# Side-chain substitutions in a minibinder against acylphosphatase

The target was acylphosphatase from Mucoromycota.

Target sequence: MTRFVSLYYEVFGKVQGVWFRKYTKDKVNELKLVGYVKNTERGTVSGIAQGEREKIEIFKKWLQYEGSPSSRIDKTTLQEEEIEKVEFHGFEIKH

Starting binder sequence: QDERVVRFMVFRANGDSEVLDIPADEYREQLRRAAGGDVTHEKYMEFMREQAAVVEAMIKAAKQ

The predicted pose of the binder on its target:
Amino acid sequence: MTRFVSLYYEVFGKVQGVWFRKYTKDKVNELKLVGYVKNTERGTVSGIAQGEREKIEIFKKWLQYEGSPSSRIDKTTLQEEEIEKVEFHGFEIKH
Amino acid sequence: QDERVVRFMVFRANGDSEVLDIPADEYREQLRRAAGGDVTHEKYMEFMREQAAVVEAMIKAAKQ
């Protein structure tokens, strides 16, 4: 029986240069999710988050409606899949 | 039993949202073919980014 969710996300808008990755790490650590987050060459923020369904759903709403205090979220794309076990040991900011 | 899916979702600031489910086995087959058999994390991430754009375009075209 599948217990975890793997979420790929990409957030569009004013999301680079506004501490988005730091706030993402703080949020996912609060939610006990694992994975990573990075700035892209497209001007977006993307990454993977994995953990319990309930926590992933909270993170999805944060990515859609909140983000970092100075950010403006114009569009959020998400891809999710059920997985049997997480594939990361912690959460890191990639550069 | 219900088949596992990969769920693609797009949420826009104006309140628009779009959802497309693809059977997980079909998605993984497409990924395997695109990667030529070896799926590194970088190839997986590249594929996910490319598929997000393709899925969004297909959903828009279907609304015509």

All structures and binding effects described here were predicted by computation, and none was measured.

## Helix 2 against the target's sheet

The first mutant carried Met48Phe in the binder's second helix. Met48 had rested against target Tyr8 and Gln79, with a backbone hydrogen bond to the latter. The mutant ranked better than the starting design and became the parent sequence, the basis for further substitutions and comparisons. Phe48 still touched both residues and also reached target Tyr9, Glu10, Thr77 and Leu78. Binder Val6 and Tyr27 gained contact with target Gln79, while binder His41 and Met45 lost touch with target Tyr36. The broad, rigid ring probably covered these neighboring strands more fully than methionine could.

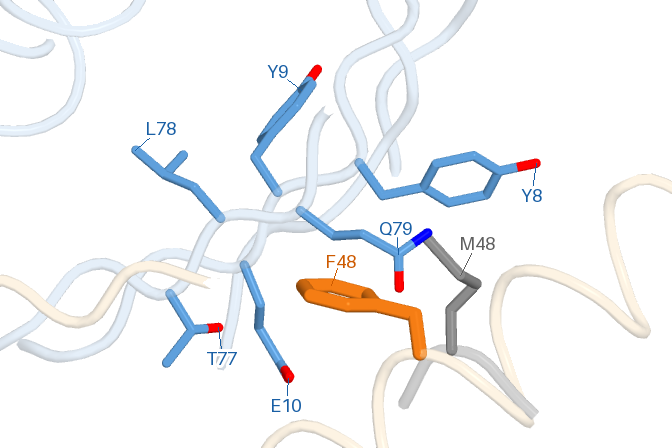
Binder Met48Phe with target Tyr8, Glu10, Thr77 and Gln79, showing the old side chain in gray, the new one in orange and target residues in blue. These views use one predicted model apiece and draw its polar contacts as dashes; the description keeps to bonds found in a majority of the models.

One helical turn away, Tyr44His replaced a binder ring that leaned on target Tyr8. The substitution was predicted to strengthen binding and joined the parent sequence. His44 stayed against target Tyr8 and formed hydrogen bonds to it and to target Gln79. Binder Arg49 settled against target Glu10 but lost a hydrogen bond to target Ser46. Either the new bonds or the easier fit of a smaller side chain could have helped.

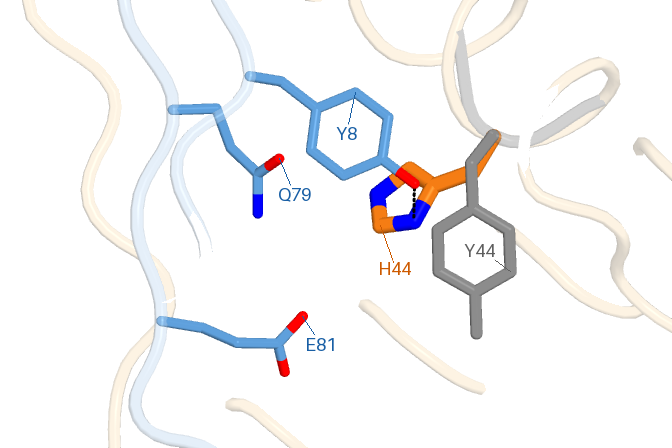
Binder Tyr44His beside target Tyr8, Gln79 and Glu81.

## The amino-terminal loop

Arg4Lys altered a binder loop residue that lay against target Arg3, despite their shared positive charge. The mutant ranked about the same as the parent sequence, which kept Arg4. Lysine no longer packed against that arginine but remained close to it, so any repulsion presumably persisted.

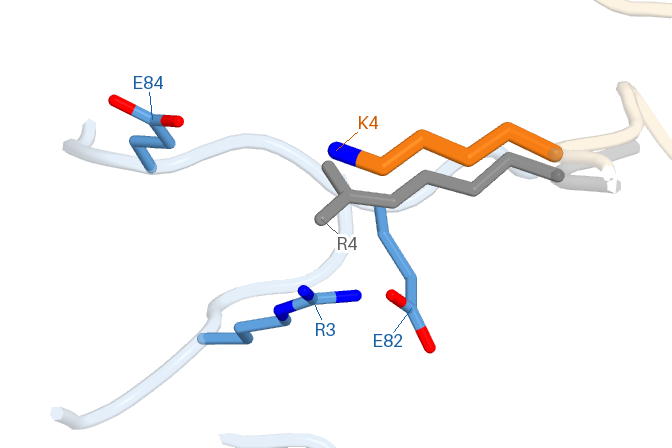
Binder Arg4Lys near target Arg3, Glu82 and Glu84.

## The patch around target Tyr8 and positions outside the interface

In helix 2, binder Met45 touched target Tyr8, Ser46 and Gly47. The Met45Phe mutant was a poorer predicted binder and was set aside. Its ring still met target Tyr8 and Ser46 but missed Gly47, while binder His41 gained a hydrogen bond to target Tyr8. Glycine leaves a shallow space on a sheet, and in this parent sequence the bulky phenyl ring may have fitted it less well than a flexible chain.

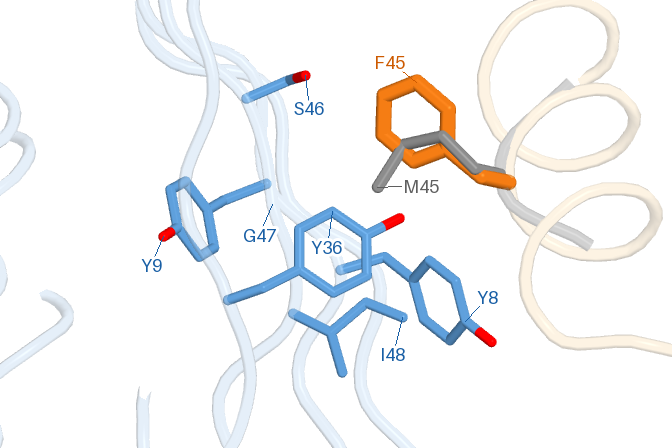
Binder Met45Phe with target Tyr8, Ser46, Gly47 and Ile48.

Met45His put a smaller, polar ring in place of the same methionine, over target Tyr8, Ser46 and Gly47. Predicted binding was essentially unchanged, and Met45 stayed. Histidine preserved those contacts, reached target Tyr36, and formed hydrogen bonds to target Tyr36 and Ser46. Among other shifts, binder His44 lost its hydrogen bond to target Tyr8. That loss, along with the cost of stripping water from polar groups, may have canceled the gains.

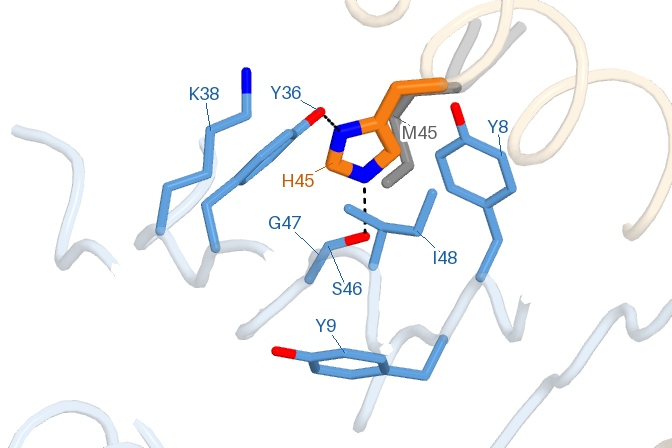
Binder Met45His among target Tyr8, Tyr36, Ser46 and Gly47.

The next mutant combined Glu18Gly in the binder's second strand with His44Ala in helix 2. Glu18 had no lasting contact with the target, whereas His44 touched target Tyr8 and was hydrogen-bonded to it and to target Gln79. The pair ranked better, and both substitutions entered the parent sequence. Ala44 still touched target Tyr8, without the hydrogen bonds, and binder Arg49 regained its bond to target Ser46. Neither substitution was tested alone, so the credit could not be divided. Still, the progression from tyrosine through histidine to alanine suggested that small size mattered more at position 44 than hydrogen bonding.

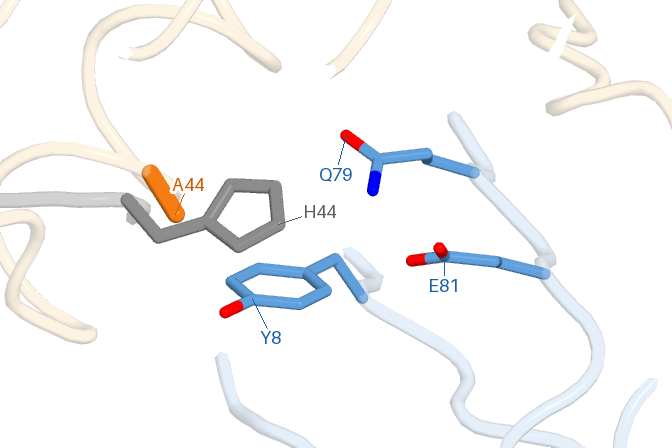
Binder His44Ala with target Tyr8, Gln79 and Glu81.

Glu29Lys reversed a charge in the binder's first helix, at a position with no persistent target partner. The ranking hardly moved, and the substitution was not kept. Lys29 found no partner either, which probably explained why its charge mattered so little.

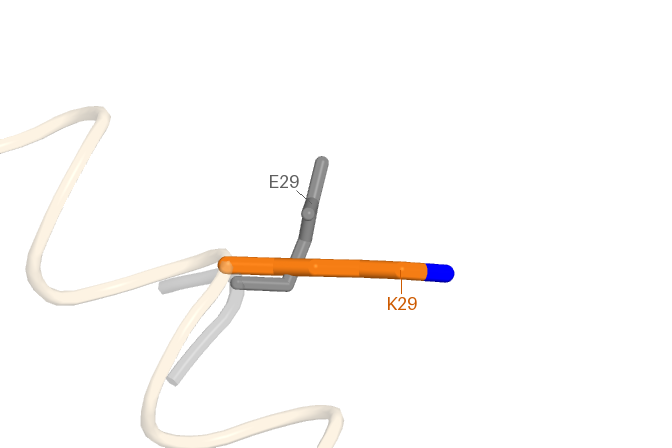
Binder Glu29Lys, with no target residue near enough to be drawn.

## Helix 2 from target Glu10 to Phe88

Phe48Trp and Arg49Ile were made together. Binder Phe48 spanned target Tyr8 to Glu10 and Thr77 to Gln79. Binder Arg49 formed a salt bridge with target Glu10, donated a hydrogen bond to target Ser46 and lay against the like-charged target Arg42. This mutant was predicted to bind far more weakly and was dropped. Tryptophan touched the same residues as phenylalanine, but isoleucine only grazed target Glu10 and Arg42 and could make neither polar interaction. Their loss was a plausible cause, although crowding by the larger ring could not be excluded.

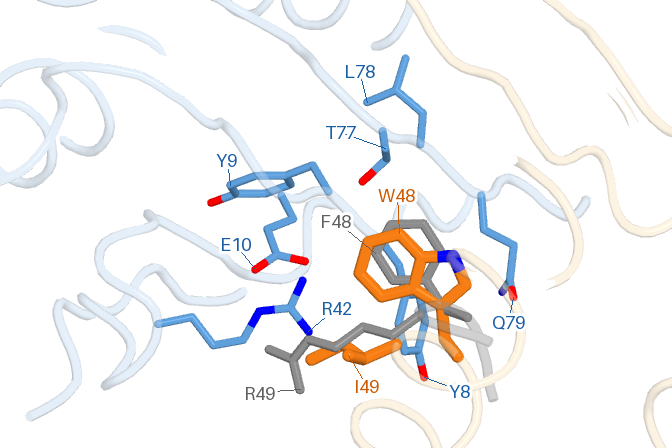
Binder Phe48Trp and Arg49Ile with target Tyr8, Glu10, Arg42, Thr77 and Gln79.

Another double mutant paired His41Arg with Met45Phe. Binder His41 contacted target Ile48, Glu87 and Phe88, with a hydrogen bond to Glu87, and binder Met45 sat on target Tyr8 and Gly47. The mutant ranked level with the parent sequence, so neither substitution was retained. Arg41 lay along target Tyr36, Ile48 and Phe88, near the positive target Lys94. Phe45 touched target Tyr8, Ile48 and, this time, Gly47. Keeping that glycine covered may have made phenylalanine tolerable, but the difference could have come from Arg41 or from the parent sequence, which now carried Gly18 and Ala44.

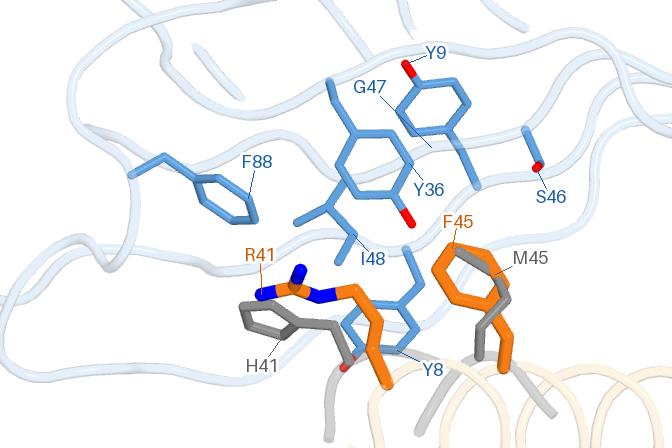
Binder His41Arg and Met45Phe with target Tyr8, Tyr36, Gly47, Ile48 and Phe88.

Arg49Glu reversed the charge of the binder residue that paired with target Glu10, bonded to target Ser46 and bordered target Arg42. It was predicted to weaken binding, and Arg49 remained. Glu49 made a salt bridge with target Arg42 but brought a negative charge close to target Glu10 and lost the serine bond. Of the two oppositely charged target neighbors, Glu10 appeared to be the more important one to complement.

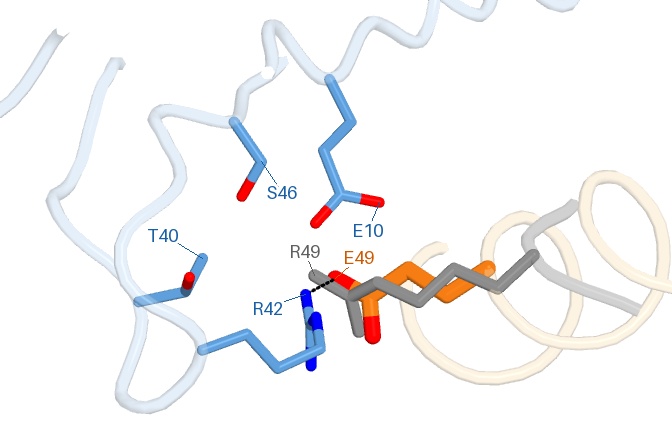
Binder Arg49Glu near target Glu10, Thr40, Arg42 and Ser46.

Phe48Tyr with Arg49Gln changed both the binder ring lying across the target's strands and the arginine paired with target Glu10. Predicted binding stayed about the same, and the parent sequence was left as it was. Tyr48 kept much of the ring's footprint and added hydrogen bonds to target Thr77 and the backbone of target Glu10. Gln49 touched that glutamate and formed a hydrogen bond with it. A neutral donor might therefore have stood in for the salt bridge, unless the tyrosine's new bonds were masking a loss.

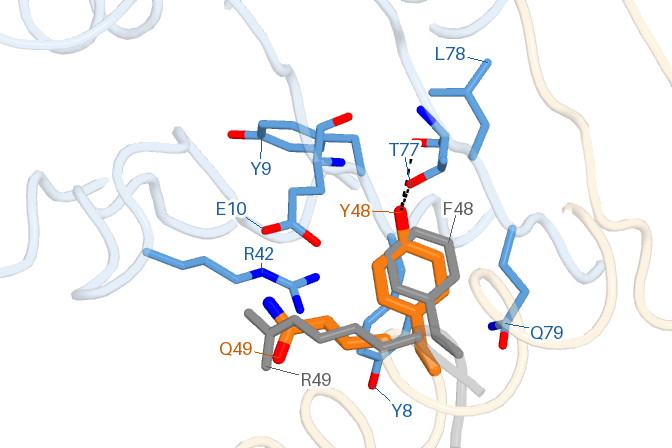
Binder Phe48Tyr and Arg49Gln with target Tyr8, Glu10, Arg42, Thr77 and Gln79.

## Along the target's edge strand

Farther along helix 2, Glu56Lys replaced a binder glutamate that lay against target Lys75 in a salt bridge. The mutant ranked far worse and was discarded. Lys56 left a positive charge near target Lys75, and turning attraction into repulsion was the likely reason. Unlike the reversal at binder position 49, this one found no alternative charged partner.

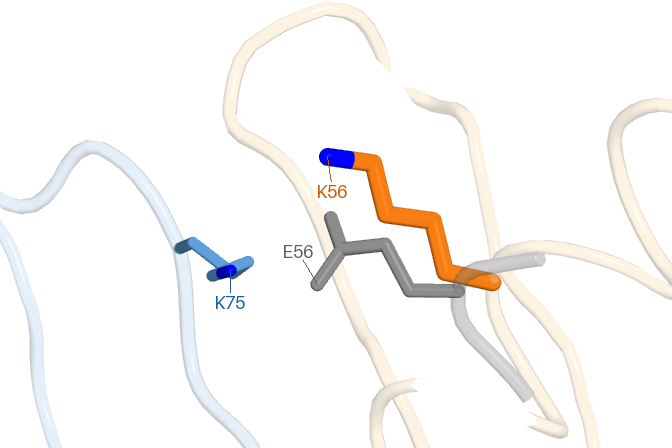
Binder Glu56Lys beside target Lys75.

Phe11Tyr added a hydroxyl group in the binder's first strand, where Phe11 contacted target Gln64 and Leu78 and shared a main-chain hydrogen bond with target Thr76. The substitution made no clear difference to the ranking and was not carried forward. Tyrosine reproduced all of these interactions, and its hydroxyl seemed to meet neither a partner nor an obstacle.

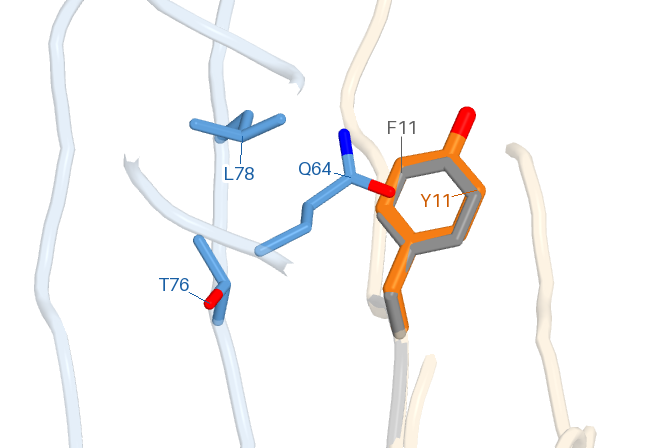
Binder Phe11Tyr with target Gln64, Thr76 and Leu78.

## The rim near target Ile48

His41Glu introduced an acid where the binder's histidine touched target Ile48, Glu87 and Phe88 and was hydrogen-bonded to Glu87. The mutant was a comparable predicted binder, and His41 was kept. Glu41 held on to target Ile48 and exchanged the loop contacts for packing and a hydrogen bond with target Tyr36. This rim apparently offered alternative partners of similar value.

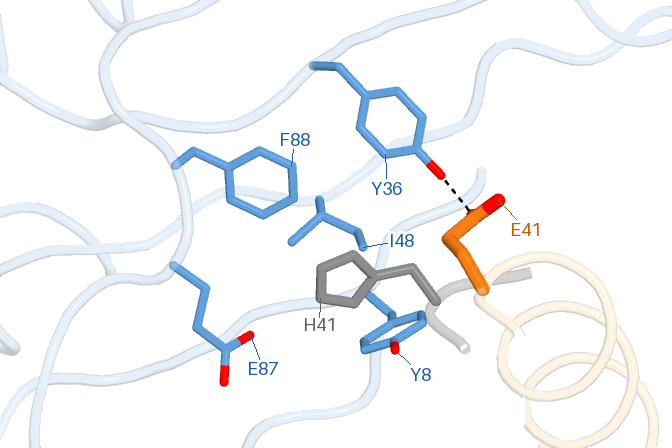
Binder His41Glu among target Tyr36, Ile48, Glu87 and Phe88.

## Helix 1 and strand 1 near target Gln79 to Glu81

In helix 1, binder Tyr27 rested on target Gln79 and formed a hydrogen bond with it. Tyr27Gln was predicted to weaken binding greatly, so the tyrosine stayed. Gln27 made only glancing contact with that target residue. Helix 2 contacts also changed: binder His41 traded its bond to target Glu87 for one to Tyr36, and binder Met45 lost target Gly47. Glutamine can form hydrogen bonds, but it probably lacked the reach and rigid surface that tyrosine supplied here.

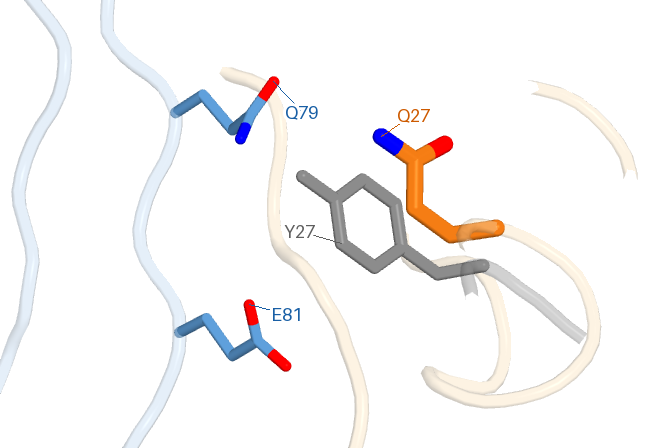
Binder Tyr27Gln with target Gln79 and Glu81.

Gln30Arg, in the same helix, changed a binder residue that did not consistently touch the target. The mutant ranked much like the parent sequence and was not adopted. Arg30 also stayed out of the interface, which likely accounted for the result. Binder Met9 lost contact with target Lys60 at no evident cost.

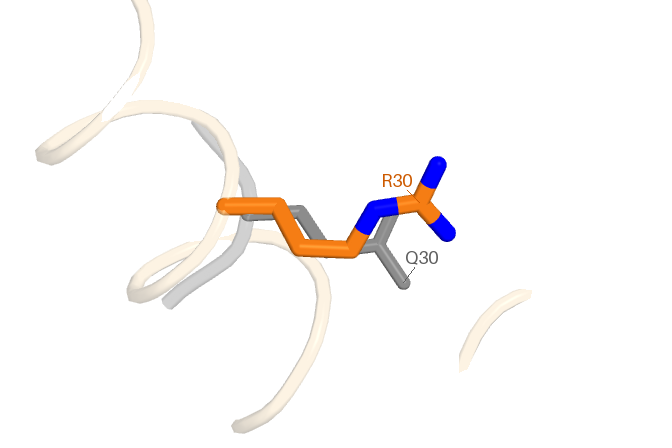
Binder Gln30Arg, with no target residue close enough to show.

Arg28Asn shortened and neutralized a helix 1 side chain that formed a salt bridge with target Glu81. Predicted binding was little affected, and the parent sequence kept Arg28. Asn28 had no stable target contact, so the bridge seemed to have contributed little, perhaps because water competed for its charges. The contacts alone did not explain why it was dispensable.

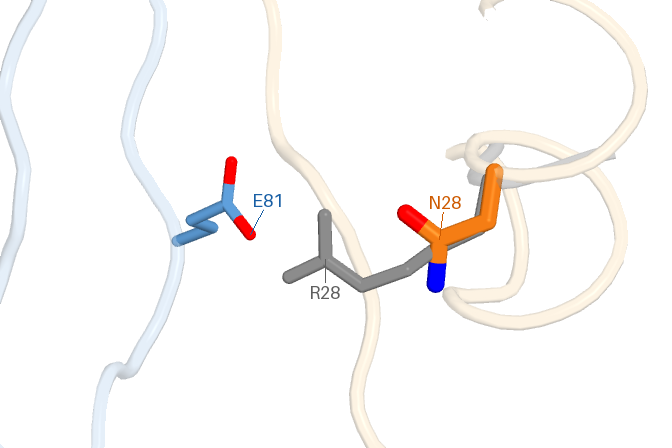
Binder Arg28Asn near target Glu81.

Met9Glu placed a charge in strand 1, where binder Met9 lay against target Lys60, Leu78 and Glu80 and shared a main-chain hydrogen bond with Leu78. The mutant ranked about equal to the parent sequence and was not retained. Glu9 preserved the main-chain bond and gained a salt bridge with target Lys60, but it gave up the methionine's packing and sat near the negative target Glu80. These effects probably offset one another.

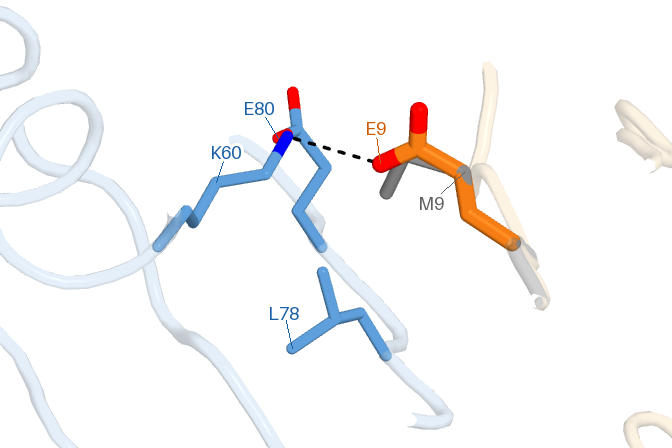
Binder Met9Glu with target Lys60, Leu78 and Glu80.

## The interface as a whole

The best design carried Glu18Gly, Tyr44Ala (by way of histidine) and Met48Phe. It ranked far better than the starting design, and its interface was predicted with confidence.

Final binder sequence: QDERVVRFMVFRANGDSGVLDIPADEYREQLRRAAGGDVTHEKAMEFFREQAAVVEAMIKAAKQ

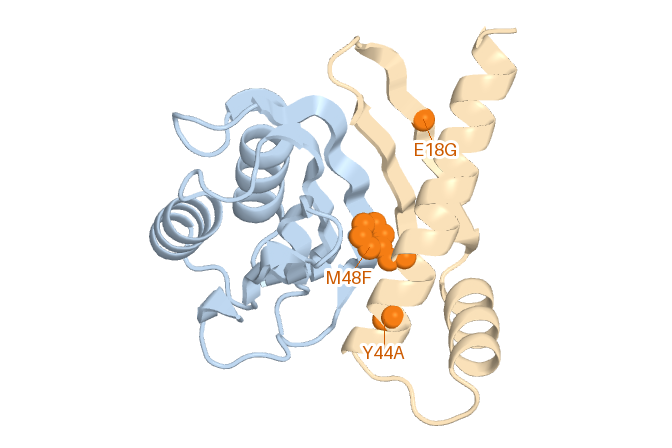
The final complex, with the target in pale blue, the binder in pale orange and side chains that differ from the start as orange spheres.

The predictions favored a binder whose first strand paired with the target's edge strand, through main-chain hydrogen bonds from binder Arg7, Met9, Phe11 and Ala13 to target Glu80, Leu78, Thr76 and Asp74, while helix 2 covered the adjoining sheet. On that helix they favored phenylalanine at position 48 to span the strands, and apparently a small residue at 44, although alanine arrived together with Gly18. Methionine and histidine served about equally at 45. The preferred polar partners were binder Tyr27 for target Gln79, binder Glu56 for target Lys75, and binder Arg49, or possibly a neutral hydrogen-bond donor, for target Glu10.

The predictions argued against like charges facing target Lys75 or Glu10, glutamine in place of binder Tyr27, and the binder combination of Trp48 with Ile49. Phenylalanine at binder position 45 was unfavorable alone and tolerated only alongside other changes. Binder positions 4, 9, 11, 28, 29, 30 and 41 accepted the substitutions tried without predicted benefit, and a new hydrogen bond or salt bridge generally brought no advantage when it displaced existing contacts.